Biochemist: The target is the ferredoxin subunit of a bacterial benzene 1,2-dioxygenase system: MAERWIAVASPRDIPPGTARVVQAGGRSLAVCNVDGQFFAVQNLCTHDGGPLGEGVLFGYAIECPRHGARFDVRTGAVLALPAVRPIQTFKTRIQGDKIEVALPD

The starting binder is a nanobody: EVQLVESGGGVVQPGGSLRLSCAASGFTFRSSLMAWYRQAAGIERELIASIDDDGETYYVDSVKGRFTISRDNSENTMYLQMNSLRAEDTGLYYCARADPRDPRKIYWGQGTLVTVSS

The two are predicted to dock like this:
């Protein structure tokens, strides 16, 4: 499967311990900064479709602001009810002064 | 009053099997999101399997293929069939419930101990 890399933000725009919603390749994504490492996940809570990237980041866990479902940003794994399905994750890299996210073609 | 009572824990040899039960009362069981969590000594509880009101299941990778979550809505009971048990499966196993109408509140049972040792 071919992937393309899309620049979505500067590292300076996403302080450690926070997430930012970005749009890339027709998708809404949450880009999370965990101690200087960047992780990209879908911006859609699998419990009820809530805006996951507007939630609170606790270490590697992002918590949906609607009903408190939690997910591991590294793997997409469900960490807490009420979610019962994992979220999609995407590869990231730093190229120059940009965070890039790998999206499928 | 919401009550979740786990049972079925015990001591078992590696490779063995156990079946855990979670008897539920005080809420509409068939519409609830249910899960099993486990807690090994010195670490936080971790979700290991879940089952929604439609019967759809989810498993973390470390138990997938070995554990089976199920529910019996006529008996208000959730189960965890644990096969091919390993020493790292040792811990307290908790039943957990989220009501889709009030999912910020997670209700917990008291836990049942599973010890996997030779």
């Amino acid at each position: 499967m071919a992937e393309r890399w899309i620049a979505v933000a500067s590292p300076r725009d996403i302080p450690p311990g926070t997430a930012r919603v970005v749009q890339a390749g027709g998708r809404s994504l949450a880009v999370c900064n965990v101690d200087g490492q960047f992780f990209a996940v879908q911006n859609l809570c699998t419990h009820d479709g809530g805006p996951l990237g507007e939630g609170v980041l606790f270490g590697y866990a992002i918590e949906c602001p609607r009903h408190g479902a939690r997910f591991d940003v590294r793997t997409g794994a469900v960490l807490a009810l009420p979610a019962v399905r994992p979220i999609q994750t995407f590869k990231t890299r730093i190229q120059g002064d940009k965070i890039e996210v790998a999206l499928p073609d | 009053e919401v009550q979740l009572v786990e049972s079925g824990g015990g001591v078992v040899q590696p490779g063995g099997s156990l079946r855990l039960s979670c008897a539920a009362s005080g809420f509409t069981f068939r519409s609830s999101l249910m899960a099993w969590y486990r807690q090994a000594a010195g670490i936080e509880r971790e979700l290991i399997a879940s089952i929604d009101d439609d019967g759809e299941t989810y498993y973390v990778d470390s138990v997938k293929g070995r554990f089976t979550i199920s529910r019996d809505n006529s008996e208000n009971t959730m189960y965890l069939q644990m096969n091919s048990l390993r020493a790292e499966d040792t811990g307290l196993y908790y039943c957990a419930r989220a009501d889709p109408r009030d999912p910020r509140k997670i209700y917990w049972g008291q836990g049942t101990l599973v010890t996997v040792s030779s």

Structural biologist: Every structure and binding effect we discuss is inferred by computation rather than measured.

Biochemist: Numbering sequentially along each chain, summarise the binding consequence of the nanobody edit p.Asp52Phe.

Structural biologist: Reduced binding is predicted. Asp52, in the binder's CDR2 loop, rests against target Val84, whereas the mutant cannot be placed reliably. An aromatic ring may be too bulky here. The starting sequence remains the working design.

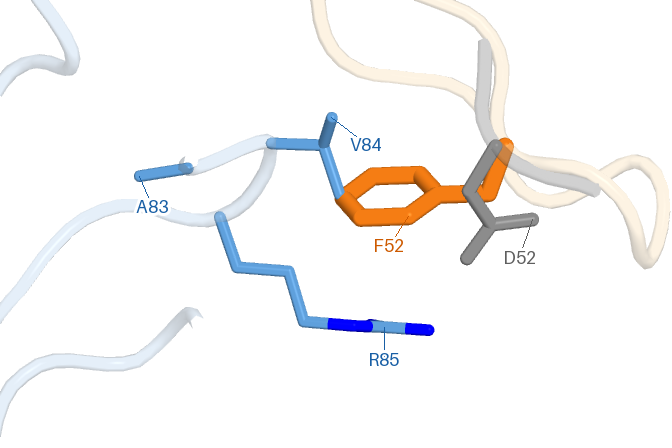
The p.Asp52Phe mutant laid onto the earlier pose, with the old side chain gray, the new one orange, and target Ala83, Val84 and Arg85 blue. In every panel, a dashed line is a polar contact in that particular model; the text counts only contacts that most of the models share.

Biochemist: True or false: p.Met34Leu strengthens binding.

Structural biologist: False; predicted binding is essentially unchanged. Either side chain at this CDR1 position only grazes target Leu81. Binder Leu47 gains contact with target Val78, without evident benefit, and the edit is not kept.

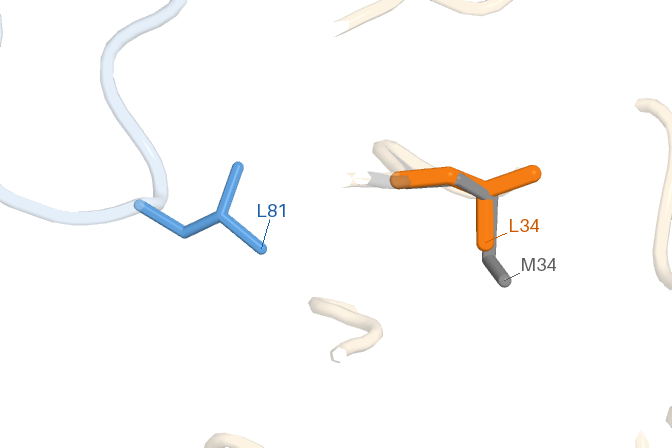
The p.Met34Leu edit beside target Leu81.

Biochemist: Can you tell me whether p.Tyr58Arg improves or worsens binding?

Structural biologist: It worsens predicted binding. Tyr58, in CDR2, hydrogen-bonds to the backbone of target Val78 and lies against Val78 and Pro86. Arginine yields no dependable pose, perhaps because a flexible, charged chain replaces a flat ring poorly.

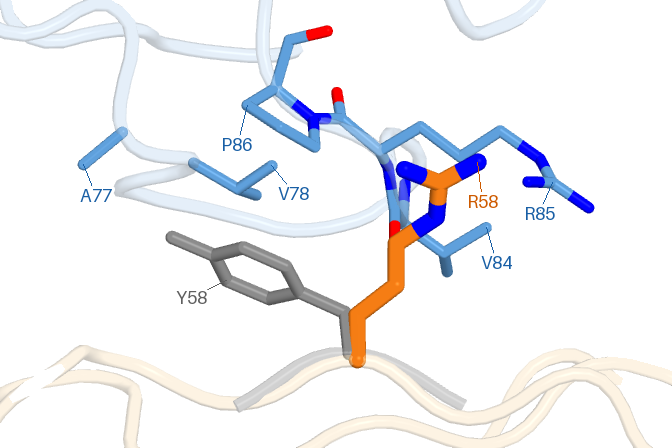
The p.Tyr58Arg mutant laid onto the earlier pose, near target Val78, Arg85 and Pro86.

Biochemist: What is the binding consequence of p.Ala35Met?

Structural biologist: Weaker binding is expected. The methyl group of Ala35, in CDR1, touches target Leu81. With methionine the binding arrangement becomes uncertain, which suggests little room for a longer side chain, even a hydrophobic one.

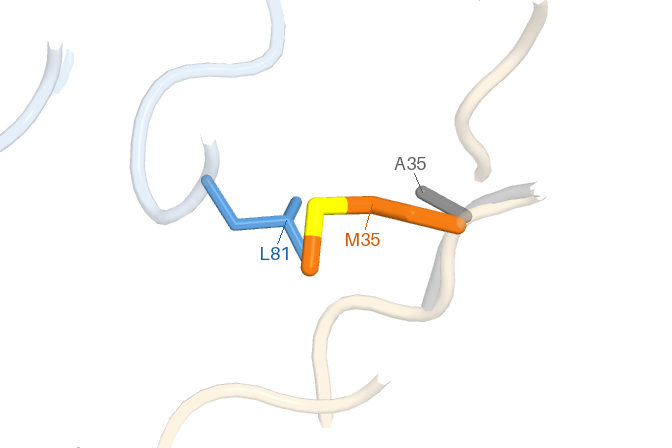
The p.Ala35Met mutant laid onto the earlier pose, beside target Leu81.

Biochemist: True or false: p.Tyr58Ile strengthens binding.

Structural biologist: False; computed binding gets weaker, and no trustworthy pose emerges. Isoleucine is hydrophobic but lacks the ring and hydroxyl that tyrosine offers near target Val78 and Pro86. Hydrophobicity alone seems insufficient.

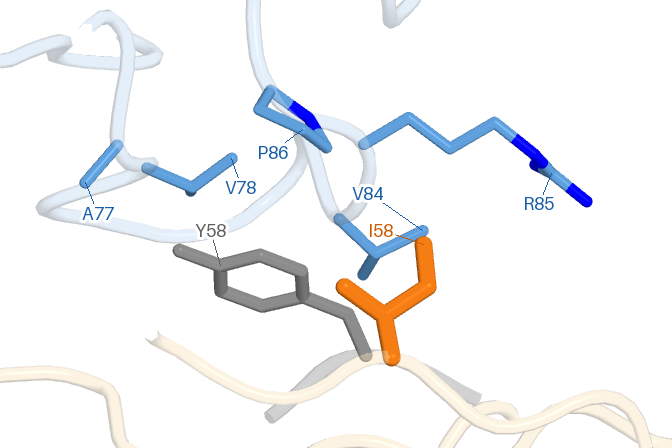
The p.Tyr58Ile edit near target Val78, Arg85 and Pro86.

Biochemist: Does p.Ser50His improve or worsen binding?

Structural biologist: It worsens it in the prediction. Ser50, in CDR2, only brushes target Val84, yet the histidine mutant has no well-defined placement. A residue making little contact may still need to be small.

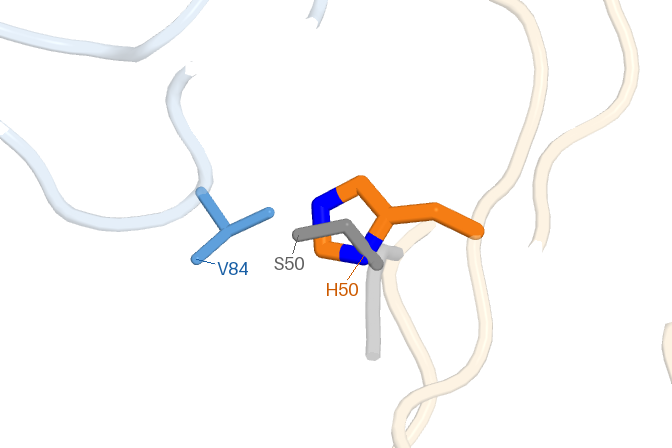
The p.Ser50His edit beside target Val84.

Biochemist: Summarise what p.Arg104Asp does to binding.

Structural biologist: Modelled binding is reduced. Arg104, in CDR3, hydrogen-bonds to the backbone of target Pro65 and Arg66 and leans on His67. Aspartate leaves the pose unresolved, plausibly because its short, acidic side chain has neither arginine's reach nor its hydrogen-bond donors.

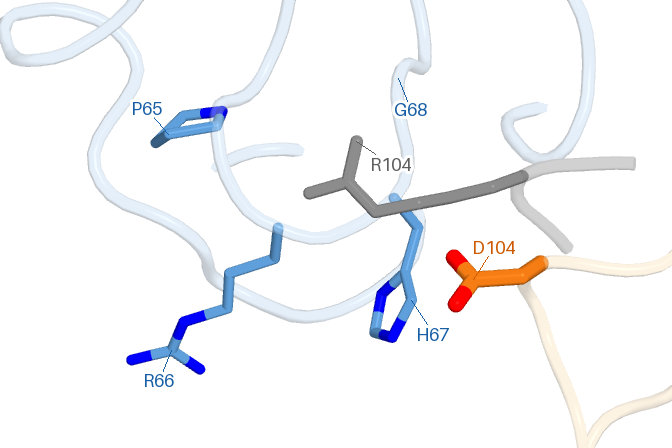
The p.Arg104Asp edit near target Pro65, Arg66 and His67.

Biochemist: True or false: p.Leu33Glu strengthens binding.

Structural biologist: True, predicted binding improves. In CDR1, Leu33 touches target Pro82, while glutamate meets Val84 instead. Binder Ser50 gains a hydrogen bond to the Val84 backbone, and binder Tyr37 and Tyr58 gain packing against target Leu81 and Arg85, respectively. In exchange, Tyr58 loses its hydrogen bond and packing with target Val78, and binder Asp52 leaves Val84. The benefit may come from this wider resettling, since the new charge forms no salt bridge. Glu33 enters the working design.

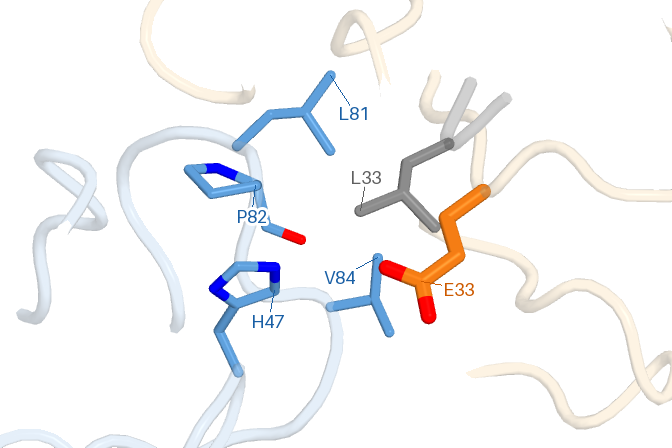
The p.Leu33Glu edit near target Leu81, Pro82 and Val84.

Biochemist: Can you tell me whether p.Arg104Phe improves or worsens binding?

Structural biologist: It greatly worsens predicted binding, leaving no credible pose. Phenylalanine could in principle pack against target His67, but its ring cannot replace the hydrogen bonds to Pro65 and Arg66. Together with the aspartate result, this suggests those bonds matter.

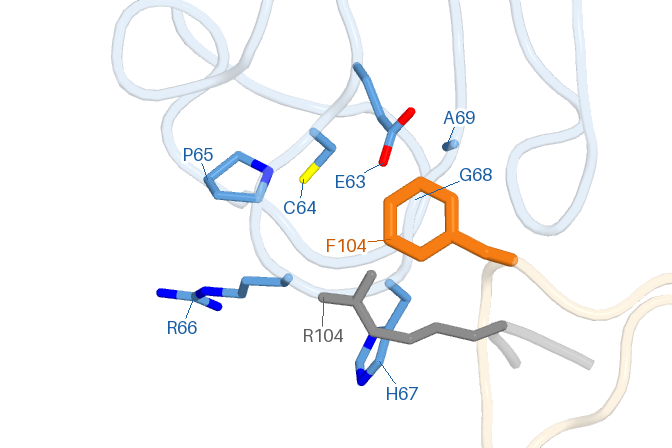
The p.Arg104Phe mutant laid onto the earlier pose, near target Pro65, Arg66 and His67.

Biochemist: Summarise the binding consequence of p.Ala98Glu.

Structural biologist: Sharply reduced binding is predicted. Ala98, in CDR3, sits against target Pro82. The mutant cannot be positioned with confidence, perhaps because glutamate pushes bulk and charge into a close, nonpolar contact.

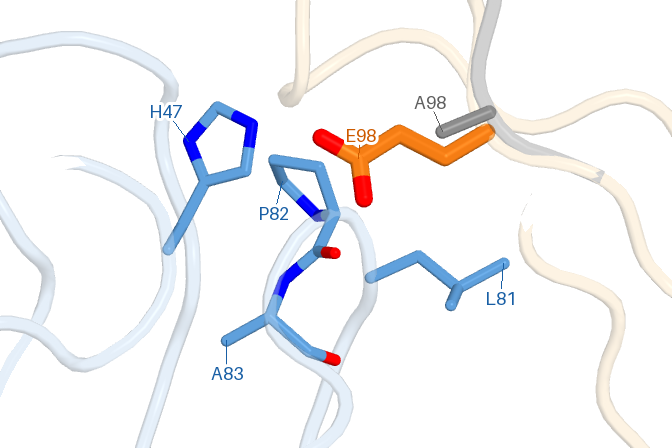
The p.Ala98Glu mutant laid onto the earlier pose, near target His47, Leu81 and Pro82.

Biochemist: True or false: p.Glu33Asp strengthens binding.

Structural biologist: True, computed binding improves. Aspartate keeps the charge, is one methylene shorter, and still touches target Val84, so the contacts do not explain the gain. The working design now carries Asp33.

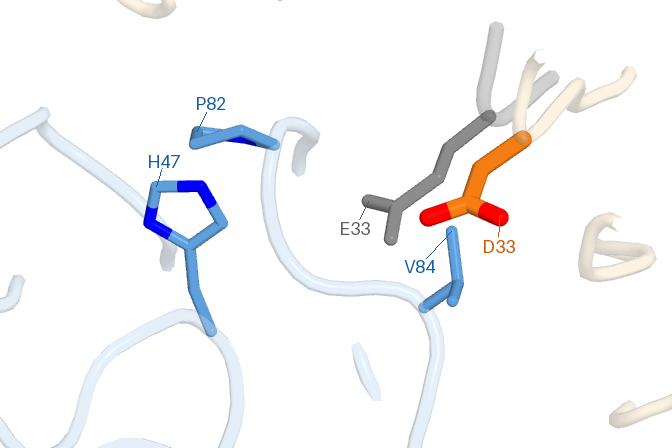
The p.Glu33Asp edit near target His47, Pro82 and Val84.

Biochemist: With Asp33 in place, does p.Ala35Met improve or worsen binding?

Structural biologist: It worsens modelled binding severely. Ala35 still meets target Leu81, and methionine again gives no reliable arrangement. The apparent size limit holds in both backgrounds.

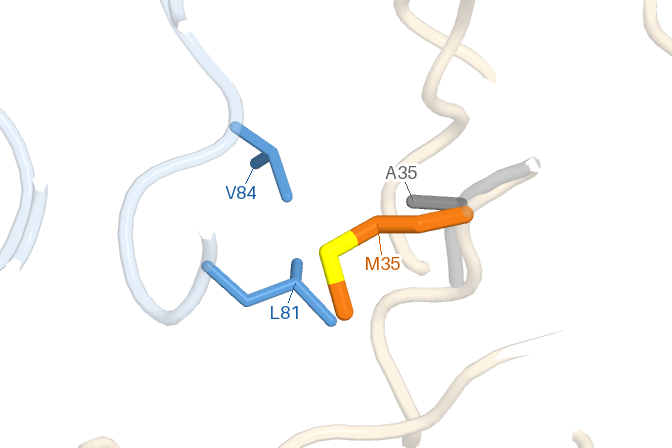
The p.Ala35Met mutant overlaid on the earlier pose, with target Leu81.

Biochemist: How would you summarise the effect of p.Pro103Thr?

Structural biologist: Reduced binding is expected. Pro103, in CDR3, nestles against target His47, His67 and Pro82. Threonine retains His47 and Pro82 but loses His67. That loss, and possibly a looser loop without proline's ring, could account for the decline.

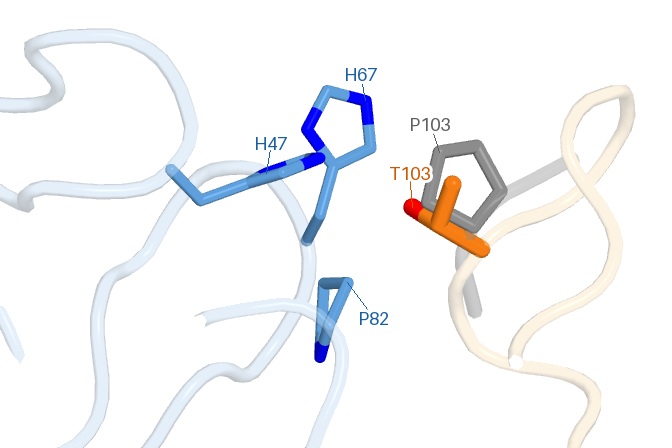
The p.Pro103Thr edit near target His47, His67 and Pro82.

Biochemist: True or false: p.Ala98Lys strengthens binding.

Structural biologist: False; predicted binding gets much weaker. Alanine's contact with target Pro82 gives way to an uncertain pose. Since both charges fare badly here, the likely problem is size or charge burial, whatever the sign.

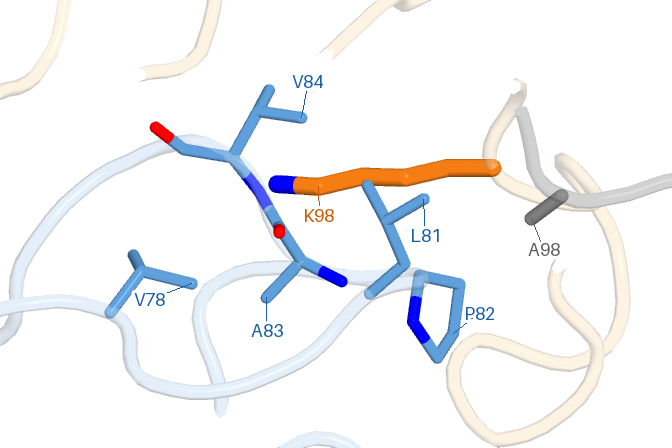
The p.Ala98Lys mutant laid onto the earlier pose, near target Leu81, Pro82 and Val84.

Biochemist: Can you tell me whether p.Ser50Met improves or worsens binding?

Structural biologist: It makes computed binding far worse. Ser50 now packs against target Val84 and hydrogen-bonds to its backbone, while the mutant has no convincing placement. Like histidine, methionine is larger and lacks serine's hydroxyl, and either difference could matter.

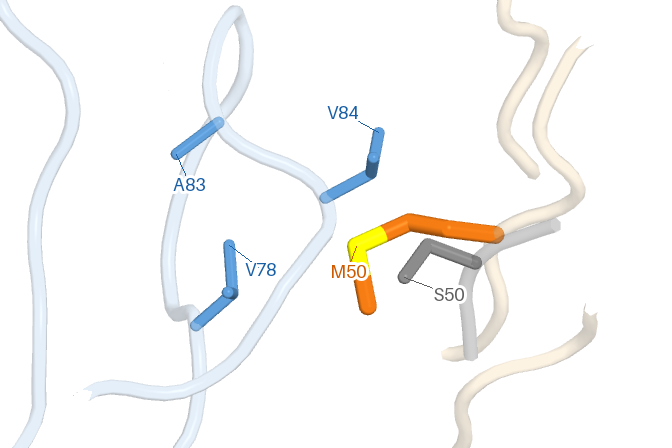
The p.Ser50Met edit near target Val78, Ala83 and Val84.

Biochemist: Summarise the binding consequence of p.Asp33Ile.

Structural biologist: Greatly reduced binding is predicted. Asp33 touches target Val84, and although isoleucine looks like a natural partner for valine, its pose is unreliable. With leucine also trailing the acids, this position appears to prefer a polar, acidic side chain.

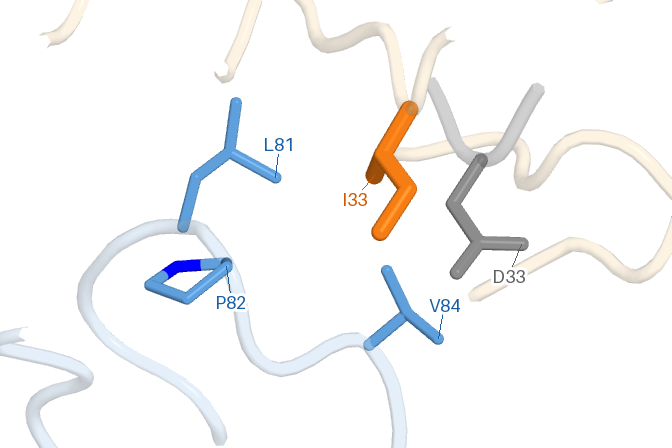
The p.Asp33Ile edit near target Leu81, Pro82 and Val84.

Biochemist: True or false: p.Asp52Pro strengthens binding.

Structural biologist: True, predicted binding improves greatly. In the working design, Asp52 forms a salt bridge with target Arg85. Proline instead packs against Val84 and Arg85, while binder Asp54 takes over the salt bridge and binder Tyr58 loses a contact with Val84. The compact ring may add packing and steady CDR2 without phenylalanine's bulk. Pro52 is carried forward.

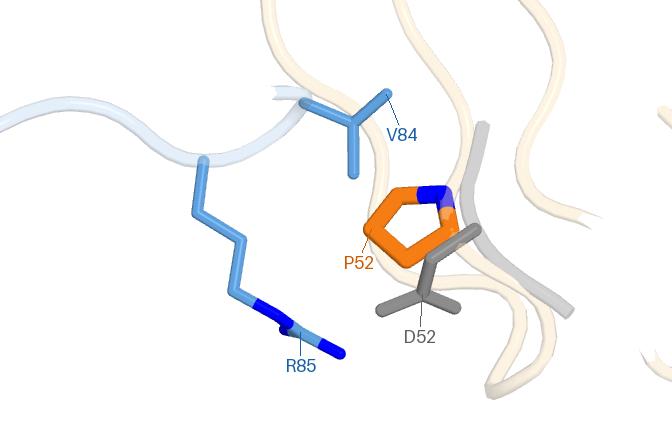
The p.Asp52Pro edit beside target Val84 and Arg85.

Biochemist: Does p.Tyr58Asn improve or worsen binding?

Structural biologist: It worsens modelled binding. Tyr58 now lies against target Arg85 and Pro86. Asparagine keeps Pro86 and adds a hydrogen bond to the Val84 backbone, but loses Arg85. As with arginine and isoleucine, the missing aromatic surface may be the cost.

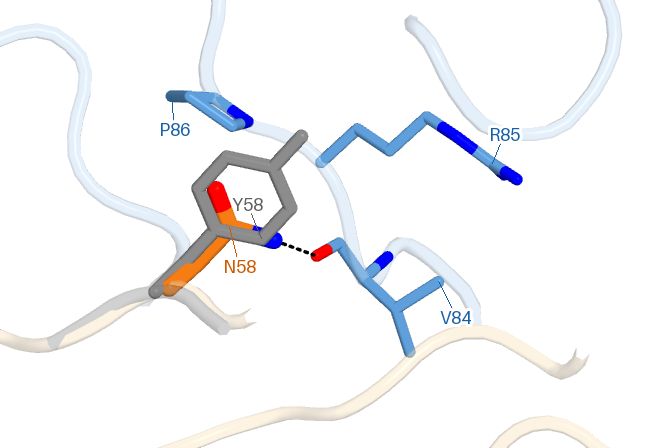
The p.Tyr58Asn edit near target Val84, Arg85 and Pro86.

Biochemist: Which design comes out best overall?

Structural biologist: The one carrying p.Leu33Asp + p.Asp52Pro, with a confidently modelled interface and far better predicted binding than the start: EVQLVESGGGVVQPGGSLRLSCAASGFTFRSSDMAWYRQAAGIERELIASIPDDGETYYVDSVKGRFTISRDNSENTMYLQMNSLRAEDTGLYYCARADPRDPRKIYWGQGTLVTVSS

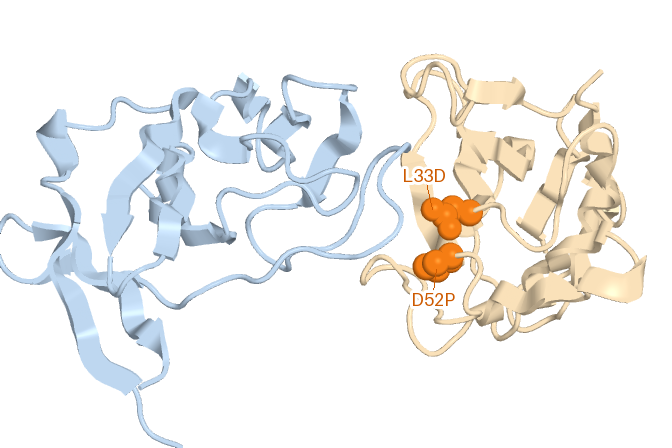
The whole final complex, with the target pale blue, the binder pale orange, and side chains that differ from the start as orange spheres.

Biochemist: What does this target want from a binder?

Structural biologist: The predictions favor a close fit along the target loop from Val78 to Pro86. Binder Ala35, Tyr37, Leu47 and Ile106 surround target Leu81, with Tyr37 also hydrogen-bonding to its backbone, and binder Ala98 meets Pro82. Binder Glu44 adds a salt bridge to target Arg70. Among these, only the alanines are tested by edits.

Around target Val84, Arg85 and Pro86, the favored binder has a short acid at 33, a small hydrogen-bonding serine at 50, a compact proline at 52 and an aromatic tyrosine at 58, with Asp54 pairing with Arg85. In CDR3, it keeps Pro103 against target His47 and His67, and Arg104 reaching the backbone of target Pro65 and Arg66.

The predictions argue against bulky side chains at binder positions 35, 50 and 52, long charged ones at 98 and branched hydrophobic ones at 33, and against giving up Tyr58, Pro103 or Arg104.